The target was the phage gp6-like head-tail connector protein from Lactobacillales.

Target sequence: MVILDSIKKSMRIDHTIDDDFIQQLIDTAGEYIKSAIDSSATDKDMDNYQQFDLAVSLLTQHWYLNRQEASSERIPVTVQALVQQMRGAYYANH

Starting antibody Fv, numbered sequentially along each chain: VH: QVQLVQSGAEVKKPGASVKVSCKASGYNIKYSTMNWMRQAPGQGLEWMGWILKVVDVAKYADKFQGRVTFTLDTSISTAYMELSRLRSDDTAVYYCARLPTMYNPKVSYWGQGTLVTVSS VL: DVVMTQSPLSLPVTLGQPASISCRSSQSLVRSDGTNMLHWYLQKPGQSPQLLIYKASNRASGVPDRFSGSGSGTDFTLKISRVEAEDVGVYYCMQGLQLPYTFGQGTKLEIK

Predicted complex (target, then binder):
């Protein structure tokens, strides 16, 4: 499970000013990644579960670090790769 | 304090379109899903879909695919739902909402609802 | 789509008595971490739905402790230990595990 404190540690944030916003980003990244994978496949495989949390964390950090710039339609290539891995694992098992 | 305020009731004829607005305050709507539900008179709740502006993605329930469009204007913090080719069975109260999410299941904020009546 | 089935659909109850509402999903709502993406809402007359219980068993903020949720997988229950007049309305279960999000048909609770 992605949590606020682990993301703050990864970005070396030691204040609480943006906690509500970062939490909003975590929530939203989770919903987006879920929608980008066939929703029947999410969270059924431990490997997919761990890759899911990583993708959410990376996307959250991407949005946070780029919050004053152009649209985040440019999803990080690492997030795209994780999504494709999770989709591939689902279809290989079904 | 999060608040969602919707546009007023509408009366439409079959074949027309309706556009319902949902003005958000207390958070940044660019970085949150905005869900739309409807509830026909005396009936249950039905999820129509959501929009996520930060990536310009909308997801629509299959029943509404091709007739509904979600848009969002971040400059006035307002989301819109447009339903076209209206039929009498589209008569319902339409809601915008933030729903529970995987990482924050406590989230639940709903607009007050917008009655759309479709009649000849 | 995940089908959510509630019973009963109509629930007349005497003030102060317990009430119980069942919700069954057509597929499991449990995640690999053991949490269930099943939520309960109350829609009071003339109001928008409000969250009562999230993740099957957790009360939302401000919800009285006479409300409790239980169950896992495909079978879930909402209980009210002592029904009060303010509890009148329609209760919905909702799954938040996968798109499209789906609701049960609703259970109308009335005081008889």
């Amino acid at each position: 499970m992605v949590i606020l404190d682990s993301i703050k540690k990864s970005m070396r944030i030691d204040h609480t000013i943006d906690d509500d916003f970062i939490q909003q980003l975590i929530d939203t990244a989770g919903e987006y990644i879920k929608s980008a994978i066939d929703s029947s496949a999410t969270d059924k495989d431990m490997d997919n579960y761990q890759q899911f949390d990583l993708a959410v964390s990376l996307l959250t950090q991407h949005w946070y670090l780029n919050r004053q710039e152009a649209s985040s339609e440019r999803i990080p290539v690492t997030v795209q790769a994780l999504v494709q891995q999770m989709r591939g694992a689902y279809y290989a098992n079904h | 304090q999060v608040q969602l305020v919707q546009s007023g009731a509408e009366v439409k004829k079959p074949g027309a379109s309706v556009k319902v607005s949902c003005k958000a305050s207390g958070y940044n709507i660019k970085y949150s899903t905005m869900n739309w539900m409807r509830q026909a008179p005396g009936q249950g709740l039905e999820w129509m879909g959501w929009i996520l502006k930060v990536v310009d993605v909308a997801k629509y329930a299959d029943k509404f695919q091709g007739r509904v469009t979600f848009t969002l204007d971040t400059s006035i913090s307002t989301a819109y739902m447009e339903l076209s080719r209206l039929r009498s069975d589209d008569t319902a109260v339409y809601y915008c909402a933030r729903l529970p999410t995987m990482y924050n299941p406590k989230v639940s904020y709903w607009g007050q609802g917008t009655l759309v009546t479709v009649s000849s | 789509d995940v089908v959510m089935t509630q019973s009963p659909l109509s629930l007349p109850v005497t003030l102060g008595q317990p009430a119980s509402i069942s919700c069954r999903s057509s597929q499991s709502l449990v995640r690999s971490d053991g949490t269930n993406m099943l939520h309960w809402y109350l829609q009071k007359p003339g109001q928008s739905p409000q969250l009562l219980i999230y993740k099957a068993s957790n009360r939302a903020s401000g919800v009285p402790d006479r409300f409790s949720g239980s169950g896992s997988g495909t079978d879930f229950t909402l209980k009210i230990s002592r029904v009060e007049a303010e509890d009148v309305g329609v209760y919905y279960c909702m799954q938040g595990l996968q798109l499209p999000y789906t609701f049960g048909q609703g259970t109308k609770l009335e005081i008889k």

All structures, and all judgments of whether binding rose, fell or held, were computed rather than measured.

## Candidate 1

VL G96E with VL L97Q scored far below the starting design, which remained the template. In CDR-L3, VL G96 had made no consistent contact and VL L97 had only grazed target K34. The candidate could not be placed reliably on the target, so contacts could not explain the loss.

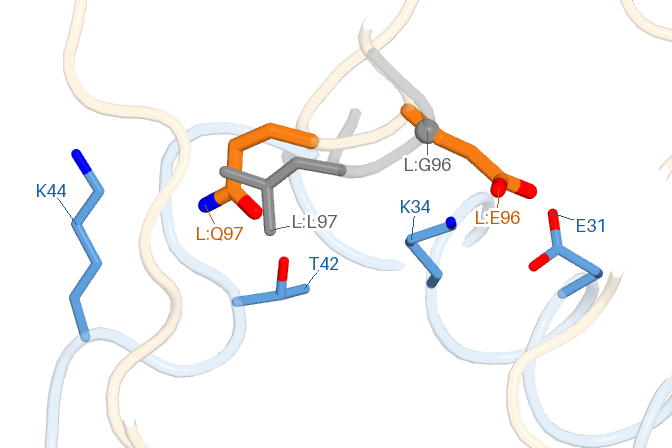
VL G96E and L97Q are overlaid on the earlier pose near target K34 and T42, with old side chains gray, new ones orange and target residues blue. Dashes in these pictures mark polar contacts in a single prediction; the text goes by what most predictions agree on, which may be fewer bonds.

## Candidate 2

VH T33R with VH N104A was expected to reduce affinity and was dropped. The arginine formed a salt bridge to target E31 from a previously idle position, but VL Y101 lost its hydrogen bond to that glutamate. The alanine gave up most of the asparagine's packing against target D27. These losses may have outweighed the new charge pair.

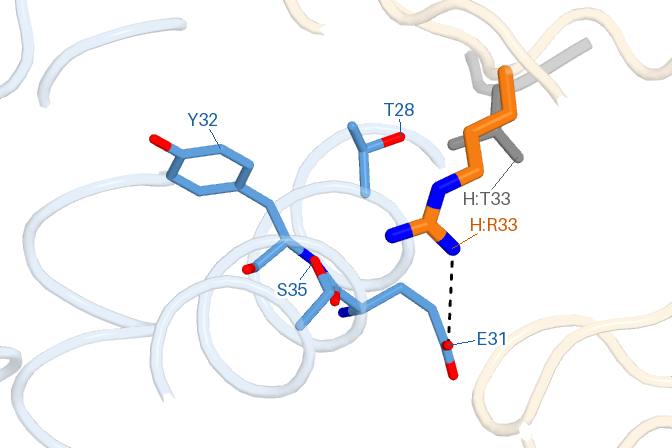
VH T33R is shown with target T28, E31, Y32 and S35.

## Candidate 3

Predicted affinity decreased with VH N28L and VH K59S, so neither was kept. The leucine preserved the backbone hydrogen bond to target Q24 and added packing against target F21, while the serine lost a marginal contact with target S35. VL R31 switched its salt bridge from target D43 to D47. These changes offered no clear cause.

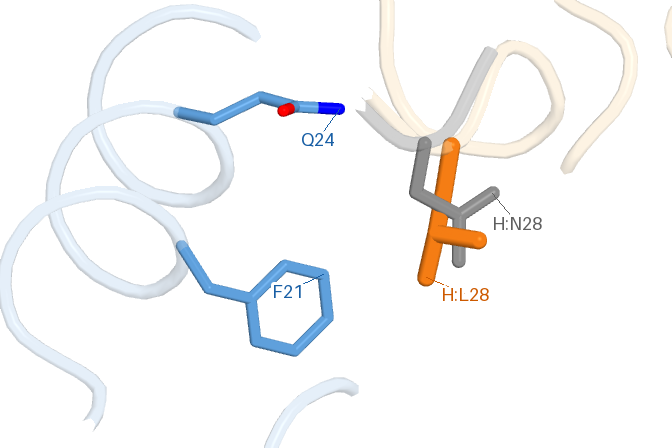
VH N28L is shown beside target F21 and Q24.

## Candidate 4

VH L52I with VL R31K was predicted to stabilize the complex greatly, and both entered the template. In CDR-H2, isoleucine lay against target T28 and Y32 as leucine had, while VH V54 and V57 gained contacts with target E73 and Y32, respectively. The CDR-L1 lysine still touched target D43, without the arginine's salt bridge. The beta-branched isoleucine may have seated its loop better, although neither substitution was tested alone.

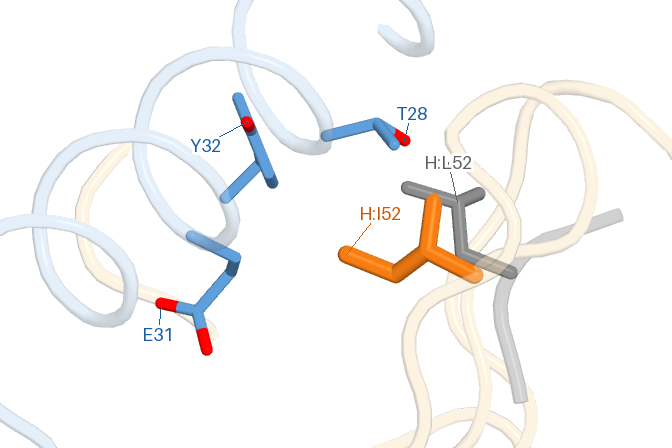
VH L52I is shown with target T28, E31 and Y32.

## Candidate 5

VH Y31K sharply decreased predicted affinity and was rejected. This CDR-H1 tyrosine had rested against target F21, L25 and W63 and hydrogen-bonded to target S72. Lysine kept the backbone hydrogen bonds to target Q24 and T28 but packed only against L25. A flexible, charged side chain was probably a poor replacement for a ring on this hydrophobic patch.

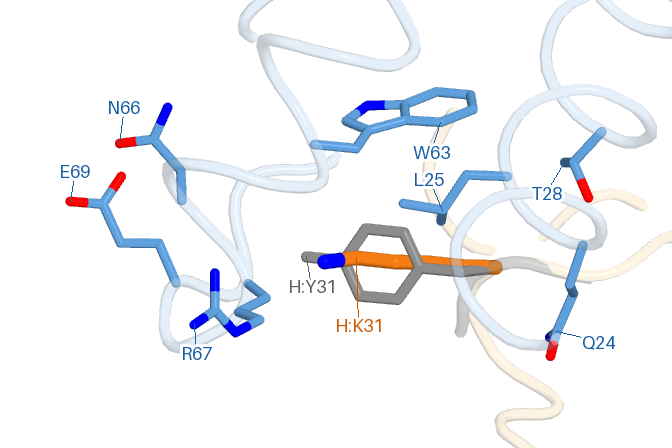
VH Y31K is shown with target Q24, L25, T28 and W63.

## Candidate 6

VH S32D with VH V55W was far inferior by the score, leaving the template unchanged. Tryptophan retained the valine's contacts with target Y32, W63 and I75 and also reached T28, A29 and L59. However, the aspartate largely lost the serine's contact with target Q24, and VH Y31 lost hydrogen bonds to target Q24 and S72. Either the added bulk or the charge may have displaced CDR-H1.

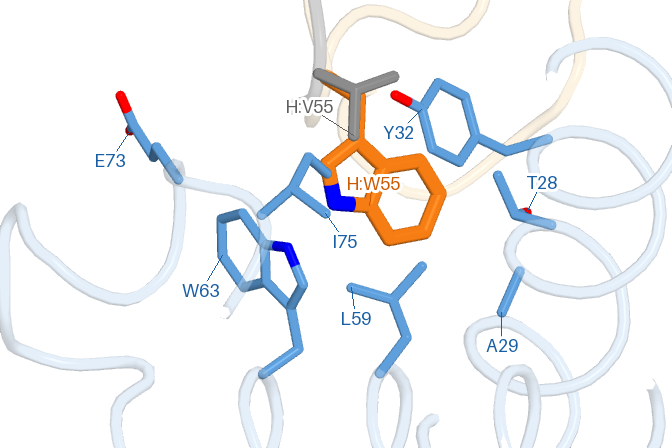
VH V55W is shown among target Y32, L59, W63 and I75.

## Candidate 7

VH K30R was predicted to destabilize the complex, so lysine stayed. Arginine preserved the salt bridge to target E73 and added a hydrogen bond to target S72, but no longer packed against E73. VH V54 and V55 also lost contact with target E73 and I75, respectively, suggesting that the broader guanidinium group disturbed neighboring packing.

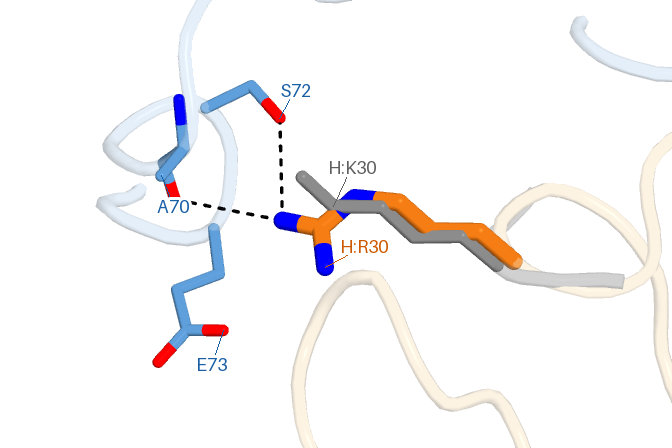
VH K30R is shown near target A70, S72 and E73.

## Candidate 8

VH M102Y was expected to enhance affinity and was carried forward. The CDR-H3 methionine had touched target M1, D43 and F52, whereas tyrosine touched only M1 in this model. The benefit may have been indirect: VH Y103 gained a hydrogen bond to target D53, and the backbones of VL L97 and target D43 formed another.

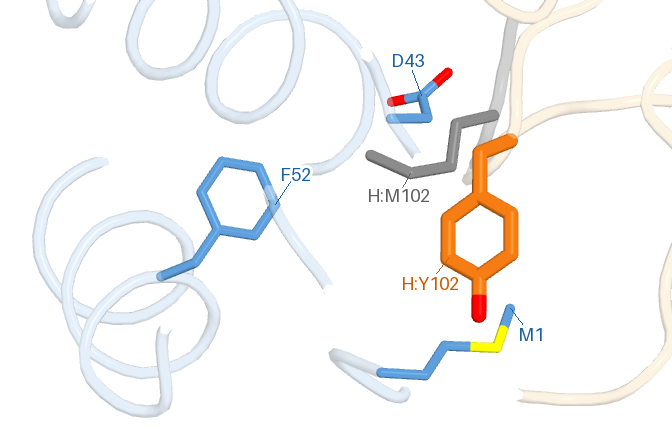
VH M102Y is shown with target M1, D43 and F52.

## Candidate 9

VH Y31F with the reversion VH I52L scored far below the template and was discarded. Phenylalanine still covered the hydrophobic patch but lacked the hydroxyl that had bonded to target S72. Leucine lost the isoleucine's contact with target E31, and VH V57 came away from target Y32. This fitted a preference for isoleucine, though the two effects could not be separated.

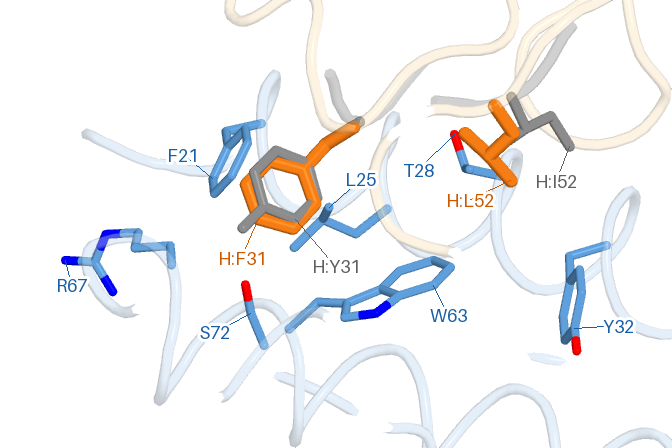
VH Y31F and I52L are shown with target F21, Y32, W63 and S72.

## Candidate 10

With VL M37D and VL Y101R, predicted affinity increased, and the pair joined the template. The CDR-L3 arginine replaced a hydrogen bond to target E31 with a salt bridge, and VL L97 gained a backbone hydrogen bond to target K34. The aspartate packed against target D43, which methionine had only brushed, bringing like charges together. The salt bridge plausibly outweighed that repulsion, but neither substitution was isolated.

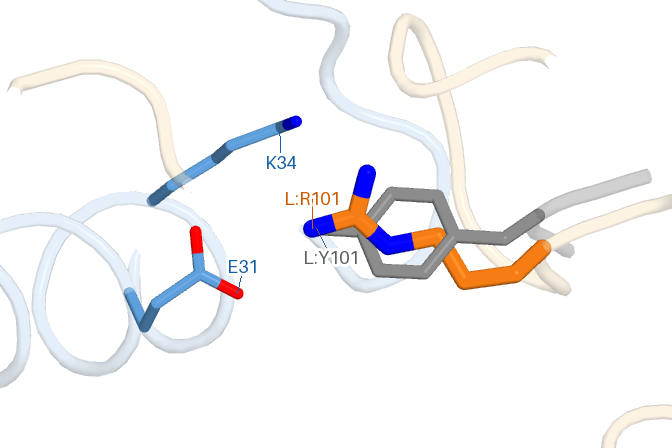
VL Y101R is shown beside target E31 and K34.

## Candidate 11

VH V57L with VL L99W left predicted affinity about the same and was not adopted. Leucine met target Y32 just as valine had. At VL 99, a faint contact with target S39 gave way to packing and a hydrogen bond with target E31. Losses elsewhere, including hydrogen bonds from VL L97 and Q98, may have canceled that gain.

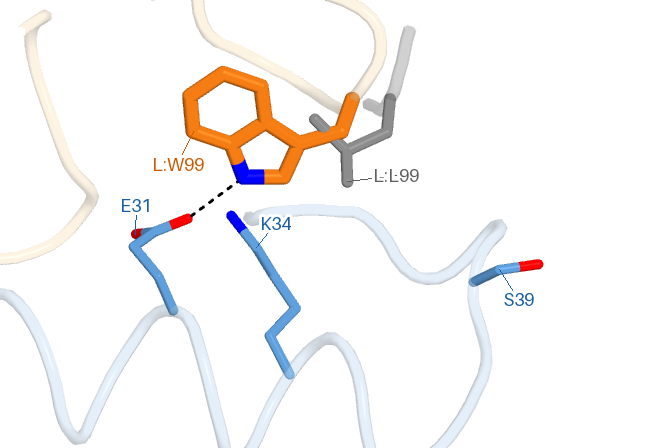
VL L99W is shown with target E31, K34 and S39.

## Candidate 12

VH Y31H with VH R98Y scored about level with the template, which was retained. Histidine kept both backbone hydrogen bonds and the packing against target L25 and W63, but not the contacts with F21 and S72. VH 98 lost only a glancing contact with target Q24. A smaller polar ring thus seemed adequate at VH 31 in this pairing, even without the bond to target S72.

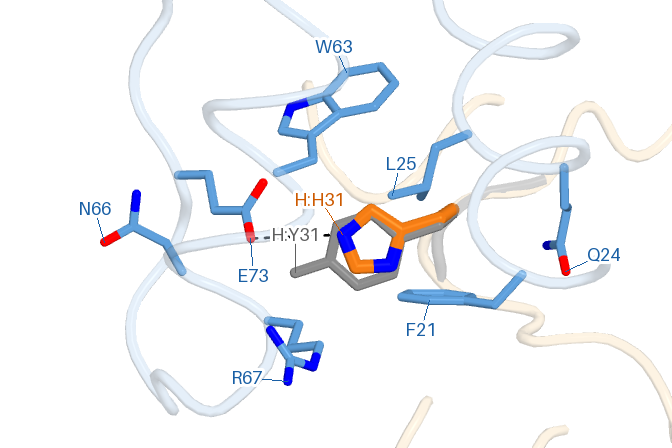
VH Y31H is shown with target F21, Q24, L25 and W63.

## Candidate 13

VH Y102H was expected to reduce affinity and was set aside. In the current template, tyrosine lay against target D43, M46 and F52 and hydrogen-bonded to D47. Histidine reached only target M1 and D43, and VH N104 lost its hydrogen bond to target D27. The smaller, more polar ring probably filled this partly hydrophobic site less well.

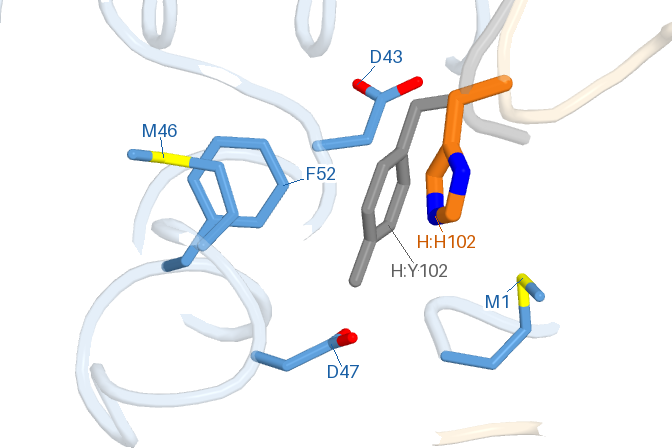
VH Y102H is shown among target M1, D43, M46, D47 and F52.

## Candidate 14

VH N28P with VH V55I was inferior by the score, and the template stood. Proline kept the backbone hydrogen bond to target Q24 and added packing there and at F21. Isoleucine added target W63 to the valine's contacts. Meanwhile, VH S32 lost target Q24 and VH Y103 lost target M1, so the local gains may have come at the expense of fit elsewhere.

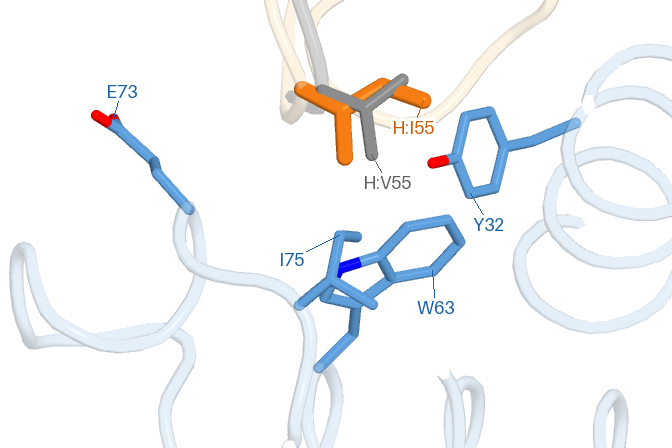
VH V55I is shown with target Y32, W63, E73 and I75.

## Candidate 15

VH V54S with VH V55Y was predicted to destabilize the complex and was not kept. Tyrosine reached well beyond the valine's contacts, hydrogen-bonding to target W63 and the backbone of S72. Yet VH 54 and VH K30 stopped packing against target E73, and VH Y31 lost its bond to target S72. As with tryptophan, a large ring at VH 55 may have crowded CDR-H1.

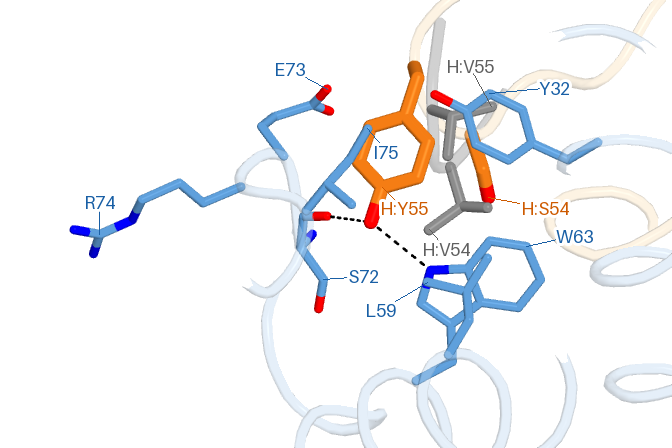
VH V54S and V55Y are shown with target Y32, W63, S72 and E73.

## Candidate 16

VL V30L with VL G96T made no appreciable difference to predicted affinity, and neither was carried forward. Before and after, VL 30 only skimmed target K44, and VL 96 only skimmed target K34 and D43. Both positions appeared peripheral enough to accept a modestly larger, uncharged side chain.

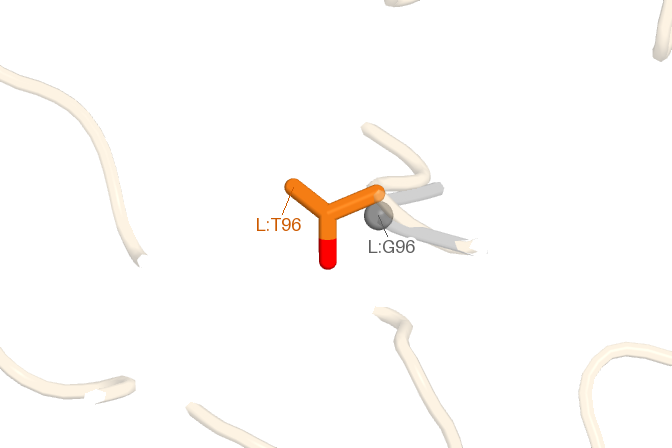
VL G96T is shown with no target residue close enough to draw.

## The resulting design

Candidate 10 was the best overall and scored far above the start. It carried VH L52I and M102Y together with VL R31K, M37D and Y101R.

Final sequence: VH: QVQLVQSGAEVKKPGASVKVSCKASGYNIKYSTMNWMRQAPGQGLEWMGWIIKVVDVAKYADKFQGRVTFTLDTSISTAYMELSRLRSDDTAVYYCARLPTYYNPKVSYWGQGTLVTVSS VL: DVVMTQSPLSLPVTLGQPASISCRSSQSLVKSDGTNDLHWYLQKPGQSPQLLIYKASNRASGVPDRFSGSGSGTDFTLKISRVEAEDVGVYYCMQGLQLPRTFGQGTKLEIK

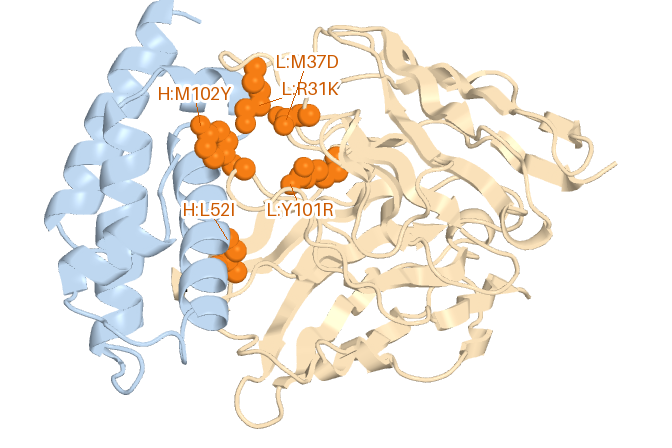
The whole final complex is shown with the target pale blue, the binder pale orange and the substituted side chains as orange spheres.

## What the predictions favored

In CDR-H1, the predictions favored a ring at VH 31 against target L25 and W63, either tyrosine or, in one pairing, histidine. Backbone hydrogen bonds tied this loop to target Q24 and T28, and lysine was preferred to arginine at VH 30, facing target E73. In CDR-H2, the best designs placed compact, beta-branched side chains, VH I52 and V55, against target Y32.

CDR-H3 did best with tyrosine at VH 102, near target M46, D47 and F52, alongside VH Y103 and with VH N104 on target D27. Target E31 was paired with a positive charge, VL R101, while VL K31 and D37 met target D43, although each arrived in a double substitution.

The predictions argued against lysine at VH 31 and histidine at VH 102. They also disfavored every pair that enlarged VH 55 or replaced VH N28, as well as VL G96E with L97Q. Extra contacts at one position were generally a poor trade when neighboring residues lost theirs.